# Designing a minibinder for ribosomal protein uS8c

How does a small helical protein grip a surface crowded with charge? This site on small ribosomal subunit protein uS8c mixes arginines and lysines with acidic residues, nonpolar side chains and a glycine-rich loop. Any charged group that a binder covers gives up water and needs a partner in return.

Target sequence: MGKDTIADILTLIRNADMNRKRTVQIPLTNITENIVKILLREGFVENVRKHRESNKYFLVLTLRYRRNRKGSYKSFLNLKRISTPGLRIYSNYPKIPKVLGGMGIVILSTSRGIMTDREARLEKIGGEIFCYIW

Starting binder, 68 residues: NPSPKQLAAAKRRKELRDMFAELEDKYGEKKAMRAVKEMAAEAEKMGLSDDETAEMTNQMTKALLESQ

A model of the two together, with the target as the first chain:
């Protein structure tokens, strides 16, 4: 992984989704596990399991697809990296954006952990805006 | 571990996304997205909370799917 682990896993997930892979494997870290837990509970991915390969642990995400009326695969997963090491983006809680009126989510890093925009607004805290997912 | 309220909110958002997919299939992506954006704009004008917005948009989307 490079210097932006979050961008790297979003790219891995995006590429797997675009190529119609059933699963994607990403490195297990505290940050990646917390992001993936949000993806799972929000229904962006179908399943998450831990996988050990040699002396390293990974998260294996089972991706979700739907078929349109013509029977072709269509992705449910749109991912946009916001804050990067080259340009950190922060928001206080009144200015946390909503993605598609709440149909999507914002994932933030706050003093109380990694959470969604809904959770951050309820706790009235701001943080670093990691990504949008819709 | 997410709280019951977090799980309920996540379920409402997932349901909306699932209904949006149905709306897309029925009317096409452009019309479906416009409908959701209009619902979101109306909720914003009303000053609704996140939970109130999600509930309103779910009800409106469900009604739209059932009426046509």
């Amino acid at each position: 992984m490079g210097k932006d682990t979050i961008a790297d896993i979003l790219t891995l997930i995006r590429n797997a989704d675009m190529n119609r892979k059933r699963t994607v494997q990403i490195p297990l870290t505290n940050i990646t596990e917390n992001i993936v837990k949000i993806l799972l509970r929000e229904g962006f991915v179908e399943n998450v399991r831990k996988h050990r390969e040699s002396n390293k642990y990974f998260l294996v995400l089972t991706l979700r697809y739907r078929r349109n009326r013509k029977g072709s695969y269509k992705s449910f997963l749109n991912l946009k990296r916001i804050s990067t090491p080259g340009l950190r983006i922060y928001s206080n809680y009144p200015k946390i954006p909503k993605v598609l009126g709440g149909m999507g989510i914002v994932i933030l890093s706050t003093s109380r952990g990694i959470m969604t925009d809904r959770e951050a607004r309820l706790e009235k805290i701001g943080g670093e805006i990691f990504c949008y997912i819709w | 571990n997410p709280s019951p309220k977090q799980l309920a909110a996540a379920k409402r958002r997932k349901e909306l996304r699932d209904m949006f997919a149905e709306l897309e299939d029925k009317y096409g992506e452009k019309k479906a997205m416009r409908a959701v954006k209009e619902m979101a704009a109306e909720a914003e004008k009303m000053g609704l909370s996140d939970d109130e917005t999600a509930e309103m948009t779910n009800q409106m989307t469900k009604a739209l799917l059932e009426s046509q």

All structures and changes in binding described here come from prediction, not experiment. Each variant carries mutations in the binder and is compared with the baseline, the best design so far.

## p.Glu29Tyr and p.Asp51Phe

Q: What happens when acidic residues in helices 2 and 3 turn aromatic?

A: The modelled interaction gets much weaker. Binder position 29 has no steady contact either way, while Phe51 gives up the aspartate's salt bridge to target Arg118. That loss may matter, although binder Gln6 also leaves target Glu119.

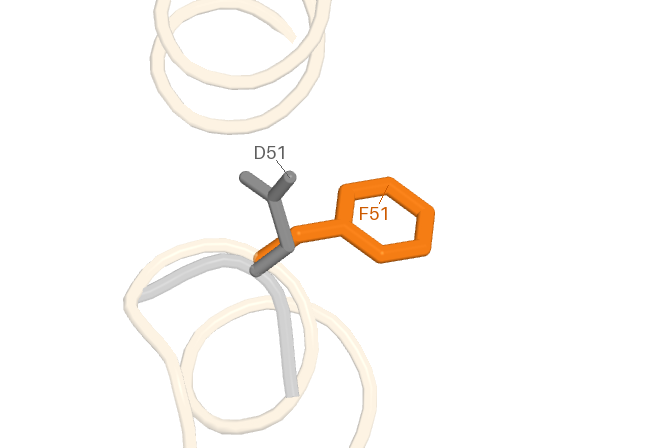
p.Asp51Phe, with the old binder overlaid on the new pose, the old side chain gray and the new orange; target residues, blue elsewhere, are too distant to draw. The close-ups each come from a single predicted structure, whose polar contacts are dashed; the text follows the consensus of the predictions, so the two can differ.

## p.Arg17Phe and p.Lys26Trp

Q: Can aromatic rings replace these positive charges in helix 1?

A: The predicted interaction weakens sharply, with no reliable pose. Binder Arg17 originally hydrogen-bonds to the backbone of target Glu42 and Met103 and rests against Phe44 and Met103, whereas binder Lys26 only grazes target Arg69. Phenylalanine cannot make those hydrogen bonds, a plausible cost.

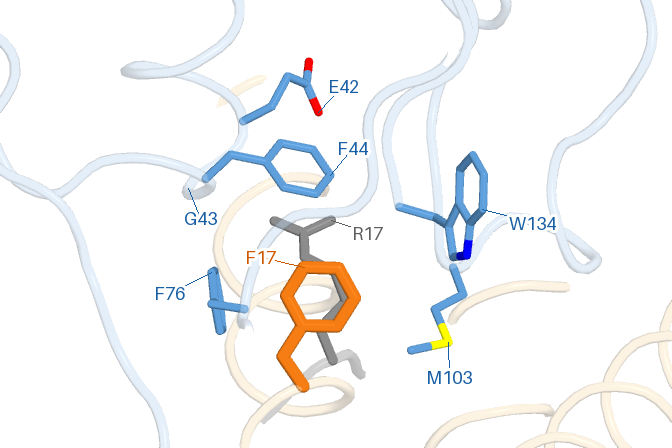
p.Arg17Phe with target Glu42, Phe44 and Met103.

## p.Ala21Ile and p.Asp51Asn

Q: What comes of a branched side chain in helix 1 and an amide in helix 3?

A: A much weaker modelled interaction results, and the binder's placement is uncertain. In the baseline, Ala21 touches target Arg66. Asparagine at binder position 51 keeps aspartate's shape but lacks its attraction to target Arg118; either mutation could be responsible.

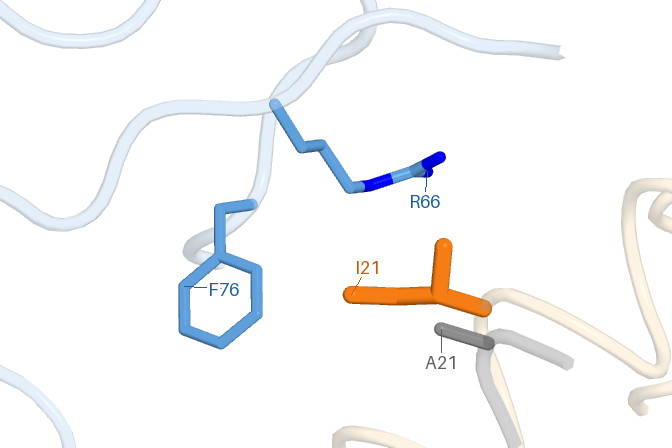
p.Ala21Ile with target Arg66 and Phe76.

## p.Arg13Lys and p.Lys37Ile

Q: How does lysine fare in place of a helix 1 arginine, alongside isoleucine in helix 2?

A: The computed interaction becomes far weaker. Binder Arg13 forms a salt bridge with target Glu42 and leans on Ile105; lysine instead hydrogen-bonds to the backbone of target Gly102. Binder Ile37 makes fuller contact with target Leu100, so suspicion falls on position 13, where positive charge alone may not suffice.

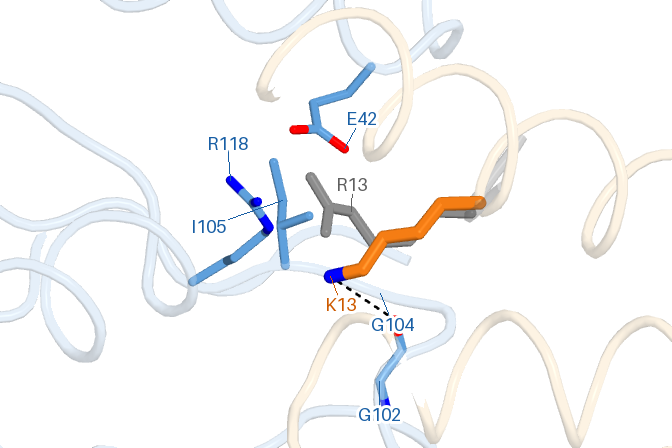
p.Arg13Lys with target Glu42, Gly102 and Ile105.

## p.Arg13Lys and p.Leu48Phe

Q: And if that lysine comes with a phenylalanine in a binder loop?

A: Again the modelled interaction is much weaker, now without a dependable pose. Binder Leu48 only brushes target Lys98 in the baseline. The shared loss of arginine's broad guanidinium group is a likely cause, though it is never tested alone.

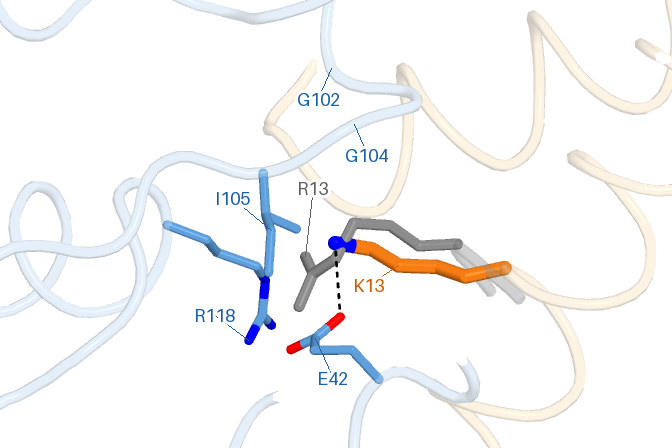
p.Arg13Lys beside target Glu42, Ile105 and Arg118.

## p.Asp18Leu and p.Asp50Val

Q: What if aspartates in helices 1 and 3 become nonpolar?

A: Predicted binding weakens greatly, and no clear pose emerges. Neither replacement can keep the old salt bridges, from binder Asp18 to target Arg64 and from binder Asp50 to target Lys98 and Arg121, which may explain the drop.

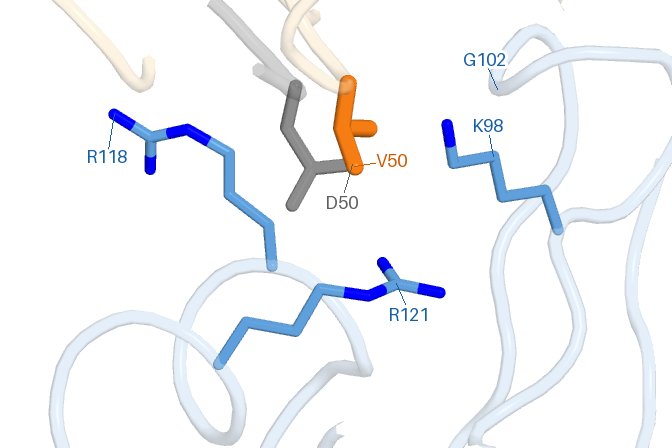
p.Asp50Val with target Lys98, Arg118 and Arg121.

## p.Gln6Lys and p.Asp50Ala

Q: How does adding a lysine to helix 1 while trimming a helix 3 acid play out?

A: It leaves the modelled interaction far weaker and the pose unresolved. Alanine cannot form binder Asp50's salt bridges, and lysine replaces a glutamine that hydrogen-bonds to target Glu119. A more positive binder may suit this arginine-rich area poorly.

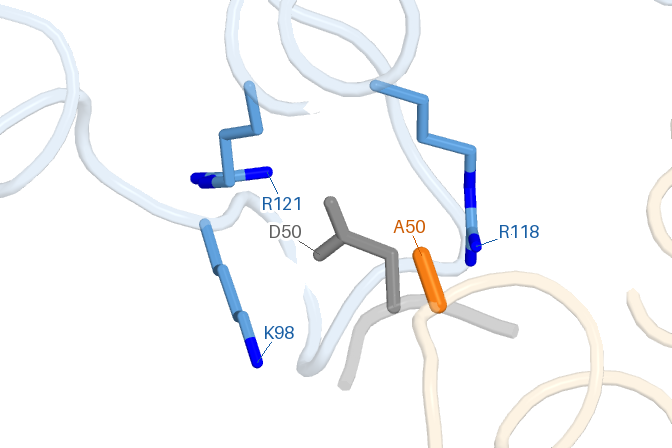
p.Asp50Ala with target Lys98, Arg118 and Arg121.

## p.Asp50Glu and p.Asp51Glu

Q: What follows from lengthening these neighboring acids in helix 3?

A: The computed interaction gets much weaker, despite the unchanged charge. Binder Glu50 pairs with target Arg118 and Arg121 but no longer Lys98, and binder Glu51 retains the bridge to Arg118. Hydrogen bonds to target Glu119 and Arg69 disappear elsewhere, but the contacts do not clearly explain so large a drop.

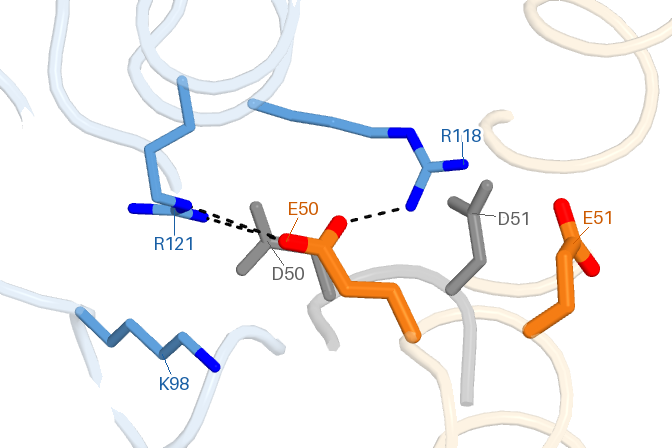
p.Asp50Glu and p.Asp51Glu with target Lys98, Arg118 and Arg121.

## p.Ala21Gln and p.Lys26Glu

Q: What do an amide and a charge reversal do late in helix 1?

A: They weaken the modelled interaction. Binder Gln21 adds a backbone hydrogen bond with target Arg66 and reaches Phe76, while binder Glu26 forms a salt bridge with target Arg69. Losses elsewhere may outweigh these gains: binder Ala10 leaves target Arg41, and binder Asp25 loses its backbone hydrogen bond to Arg69.

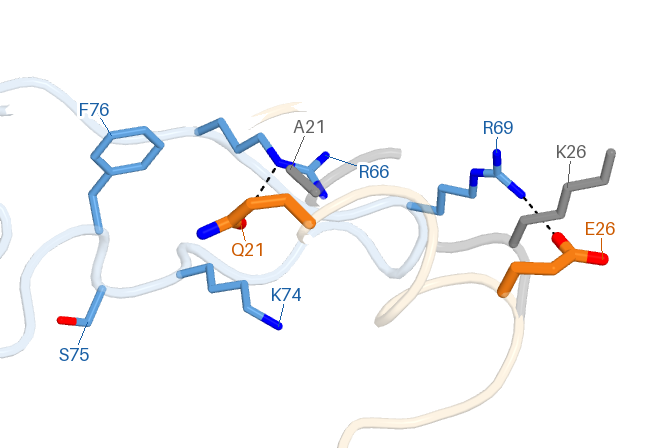
p.Ala21Gln and p.Lys26Glu with target Arg66, Arg69 and Phe76.

## p.Pro2Glu and p.Gln6Glu

Q: What about two glutamates near the binder's N terminus?

A: Predicted strength stays about the same, and the baseline stands. Binder Glu2 adds a salt bridge to proline's contact with target Arg41. Binder Glu6 pairs with target Arg118 but trades its hydrogen bond to Glu119 for a close like charge, so the effects may cancel.

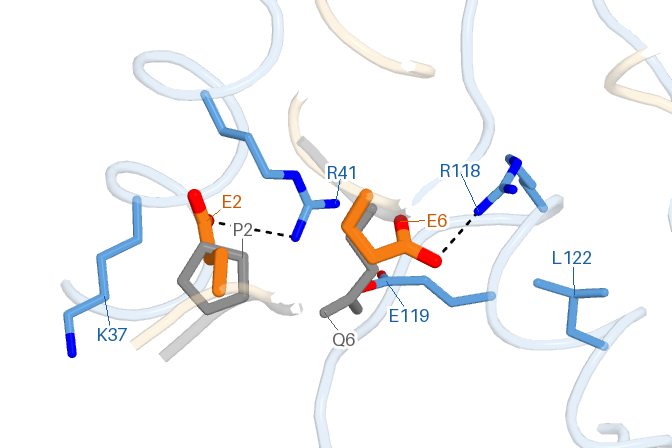
p.Pro2Glu and p.Gln6Glu with target Arg41, Arg118 and Glu119.

## p.Arg17Leu and p.Leu48Ile

Q: Can leucine stand in for arginine in helix 1, with isoleucine in the loop?

A: The modelled interaction turns much weaker, with no trustworthy pose. Binder Leu48 is peripheral, and leucine at 17, like phenylalanine, cannot reproduce arginine's hydrogen bonds to the target backbone. Position 17 is the likelier cause.

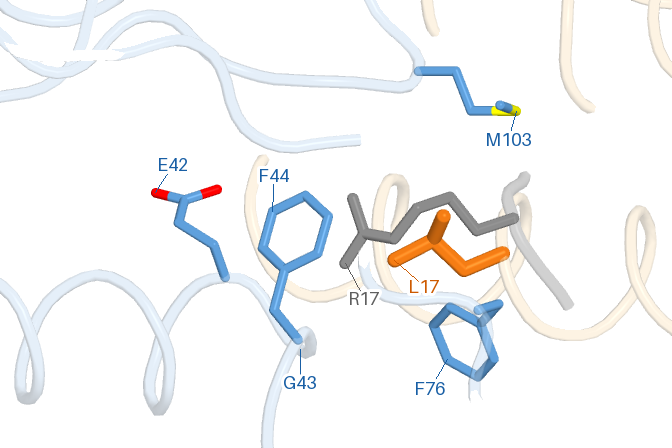
p.Arg17Leu with target Glu42, Phe44 and Met103.

## p.Ala10Leu and p.Asp50Glu

Q: How does extra bulk in helix 1 combine with a longer acid in helix 3?

A: The combination gives a weaker predicted interaction. Binder Leu10 touches target Glu42 but loses alanine's contact with Arg41, as binder Pro2 loses its own, suggesting a poor fit. Binder Glu50 keeps the bridge to target Arg121, while binder Glu44 takes over target Lys98.

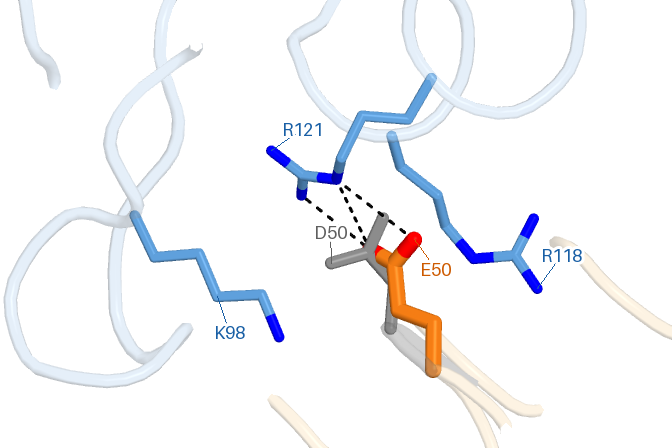
p.Asp50Glu with target Lys98, Arg118 and Arg121.

## p.Lys14Arg and p.Asp50Glu

Q: What if that glutamate is instead paired with arginine in helix 1?

A: The modelled interaction gets stronger, and both mutations enter the baseline. Binder Lys14 lies against target Gly43, near the like charge of Arg64; arginine avoids that encounter and hydrogen-bonds to the backbone of target Arg41. Binder Glu50 and Glu44 again pair with target Arg121 and Lys98, and binder Lys37 settles against target Leu100. Since the other Glu50 variants lose ground, Arg14 probably contributes, though it is not isolated.

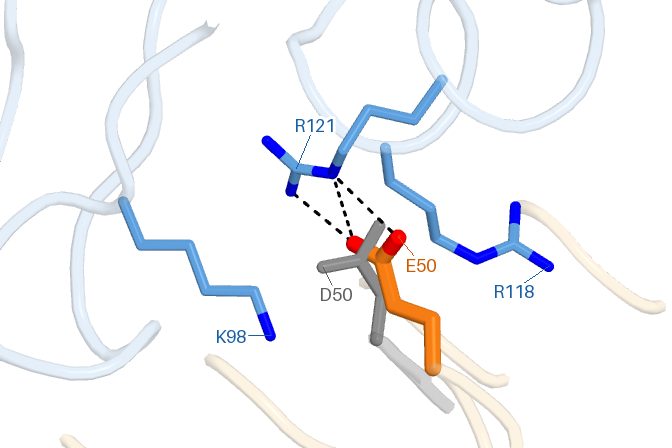
p.Asp50Glu beside target Lys98, Arg118 and Arg121.

## p.Gln6Glu and p.Ala21Arg

Q: How does the new baseline respond to opposite charges added along helix 1?

A: Its computed interaction weakens, so neither is kept. Binder Arg21 still touches target Arg66 and adds hydrogen bonds to the backbone of Phe76 and Trp134. Binder Glu6, however, loses the hydrogen bond to target Glu119 and merely skims Leu122, which may cost more.

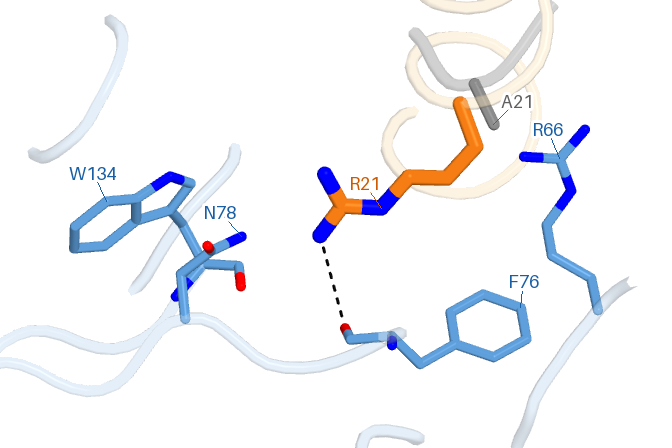
p.Ala21Arg with target Arg66, Phe76 and Trp134.

## p.Lys5Glu and p.Ala21Phe

Q: What do a charge reversal and an aromatic ring bring to helix 1?

A: They bring a stronger modelled interaction, and both are carried forward. Binder Phe21 extends alanine's contact with target Arg66 to Phe76, and binder Arg13 gains contact with target Met103. A flat ring plausibly suits both arginine and phenylalanine neighbors. Binder position 5 scarcely reaches target Arg118 either way, although its new negative charge could help from a distance.

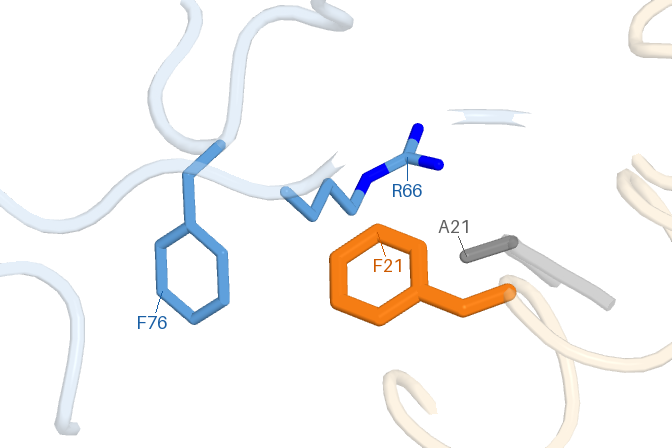
p.Ala21Phe with target Arg66 and Phe76.

## p.Lys26Glu and p.Met33Lys

Q: What is the effect of an acid in helix 1 and a lysine in helix 2?

A: The predicted interaction is essentially unchanged, and neither is adopted. Binder Lys33 lies against target Leu100 as methionine does, presumably through its hydrocarbon stem. Binder Glu26 gains a salt bridge to target Arg69, perhaps too exposed to water to add much.

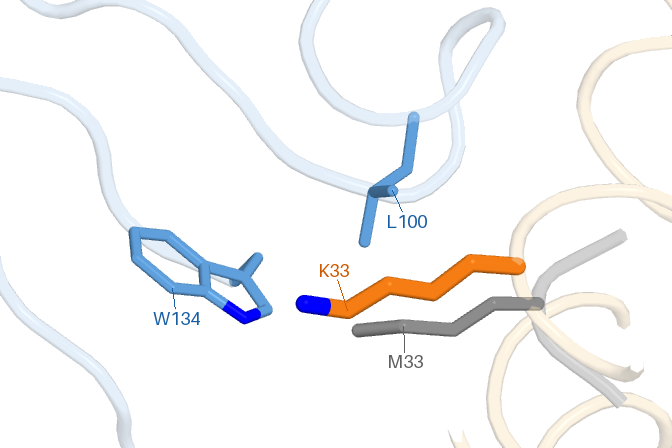
p.Met33Lys with target Leu100 and Trp134.

## The resulting design

The best design carries p.Lys5Glu, p.Lys14Arg, p.Ala21Phe and p.Asp50Glu. Its modelled interaction is much stronger than the starting binder's, and its interface is predicted with confidence.

Final sequence: NPSPEQLAAAKRRRELRDMFFELEDKYGEKKAMRAVKEMAAEAEKMGLSEDETAEMTNQMTKALLESQ

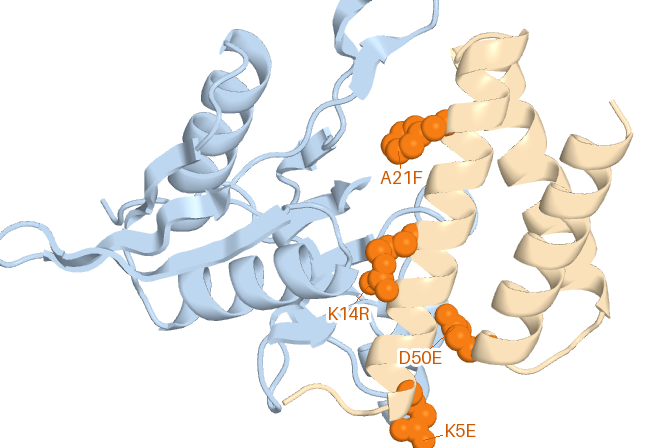
The whole final complex, with the target pale blue, the binder pale orange and the mutated side chains as orange spheres.

## What this target wants from a binder

The predictions favor arginines at binder positions 13, 14 and 17, the first pairing with target Glu42 and the others hydrogen-bonding to the backbone of target Arg41 and Glu42. Nonpolar contacts surround them: binder Leu16 and Phe20 cover target Met103, and an aromatic ring at binder position 21 meets target Arg66 and Phe76. A small residue appears to suit binder position 10.

They also favor acids facing the target's positive charges: binder Glu24 with Arg66 and Lys74, Glu44 with Lys98, Glu50 with Arg121, and Asp51 with Arg118.

Because the mutations come in pairs, these individual preferences are inferences. The predictions argue against replacing binder Arg13, Arg17 or Asp51, removing the charge at position 50, or counting on an extra peripheral salt bridge to strengthen the modelled interaction.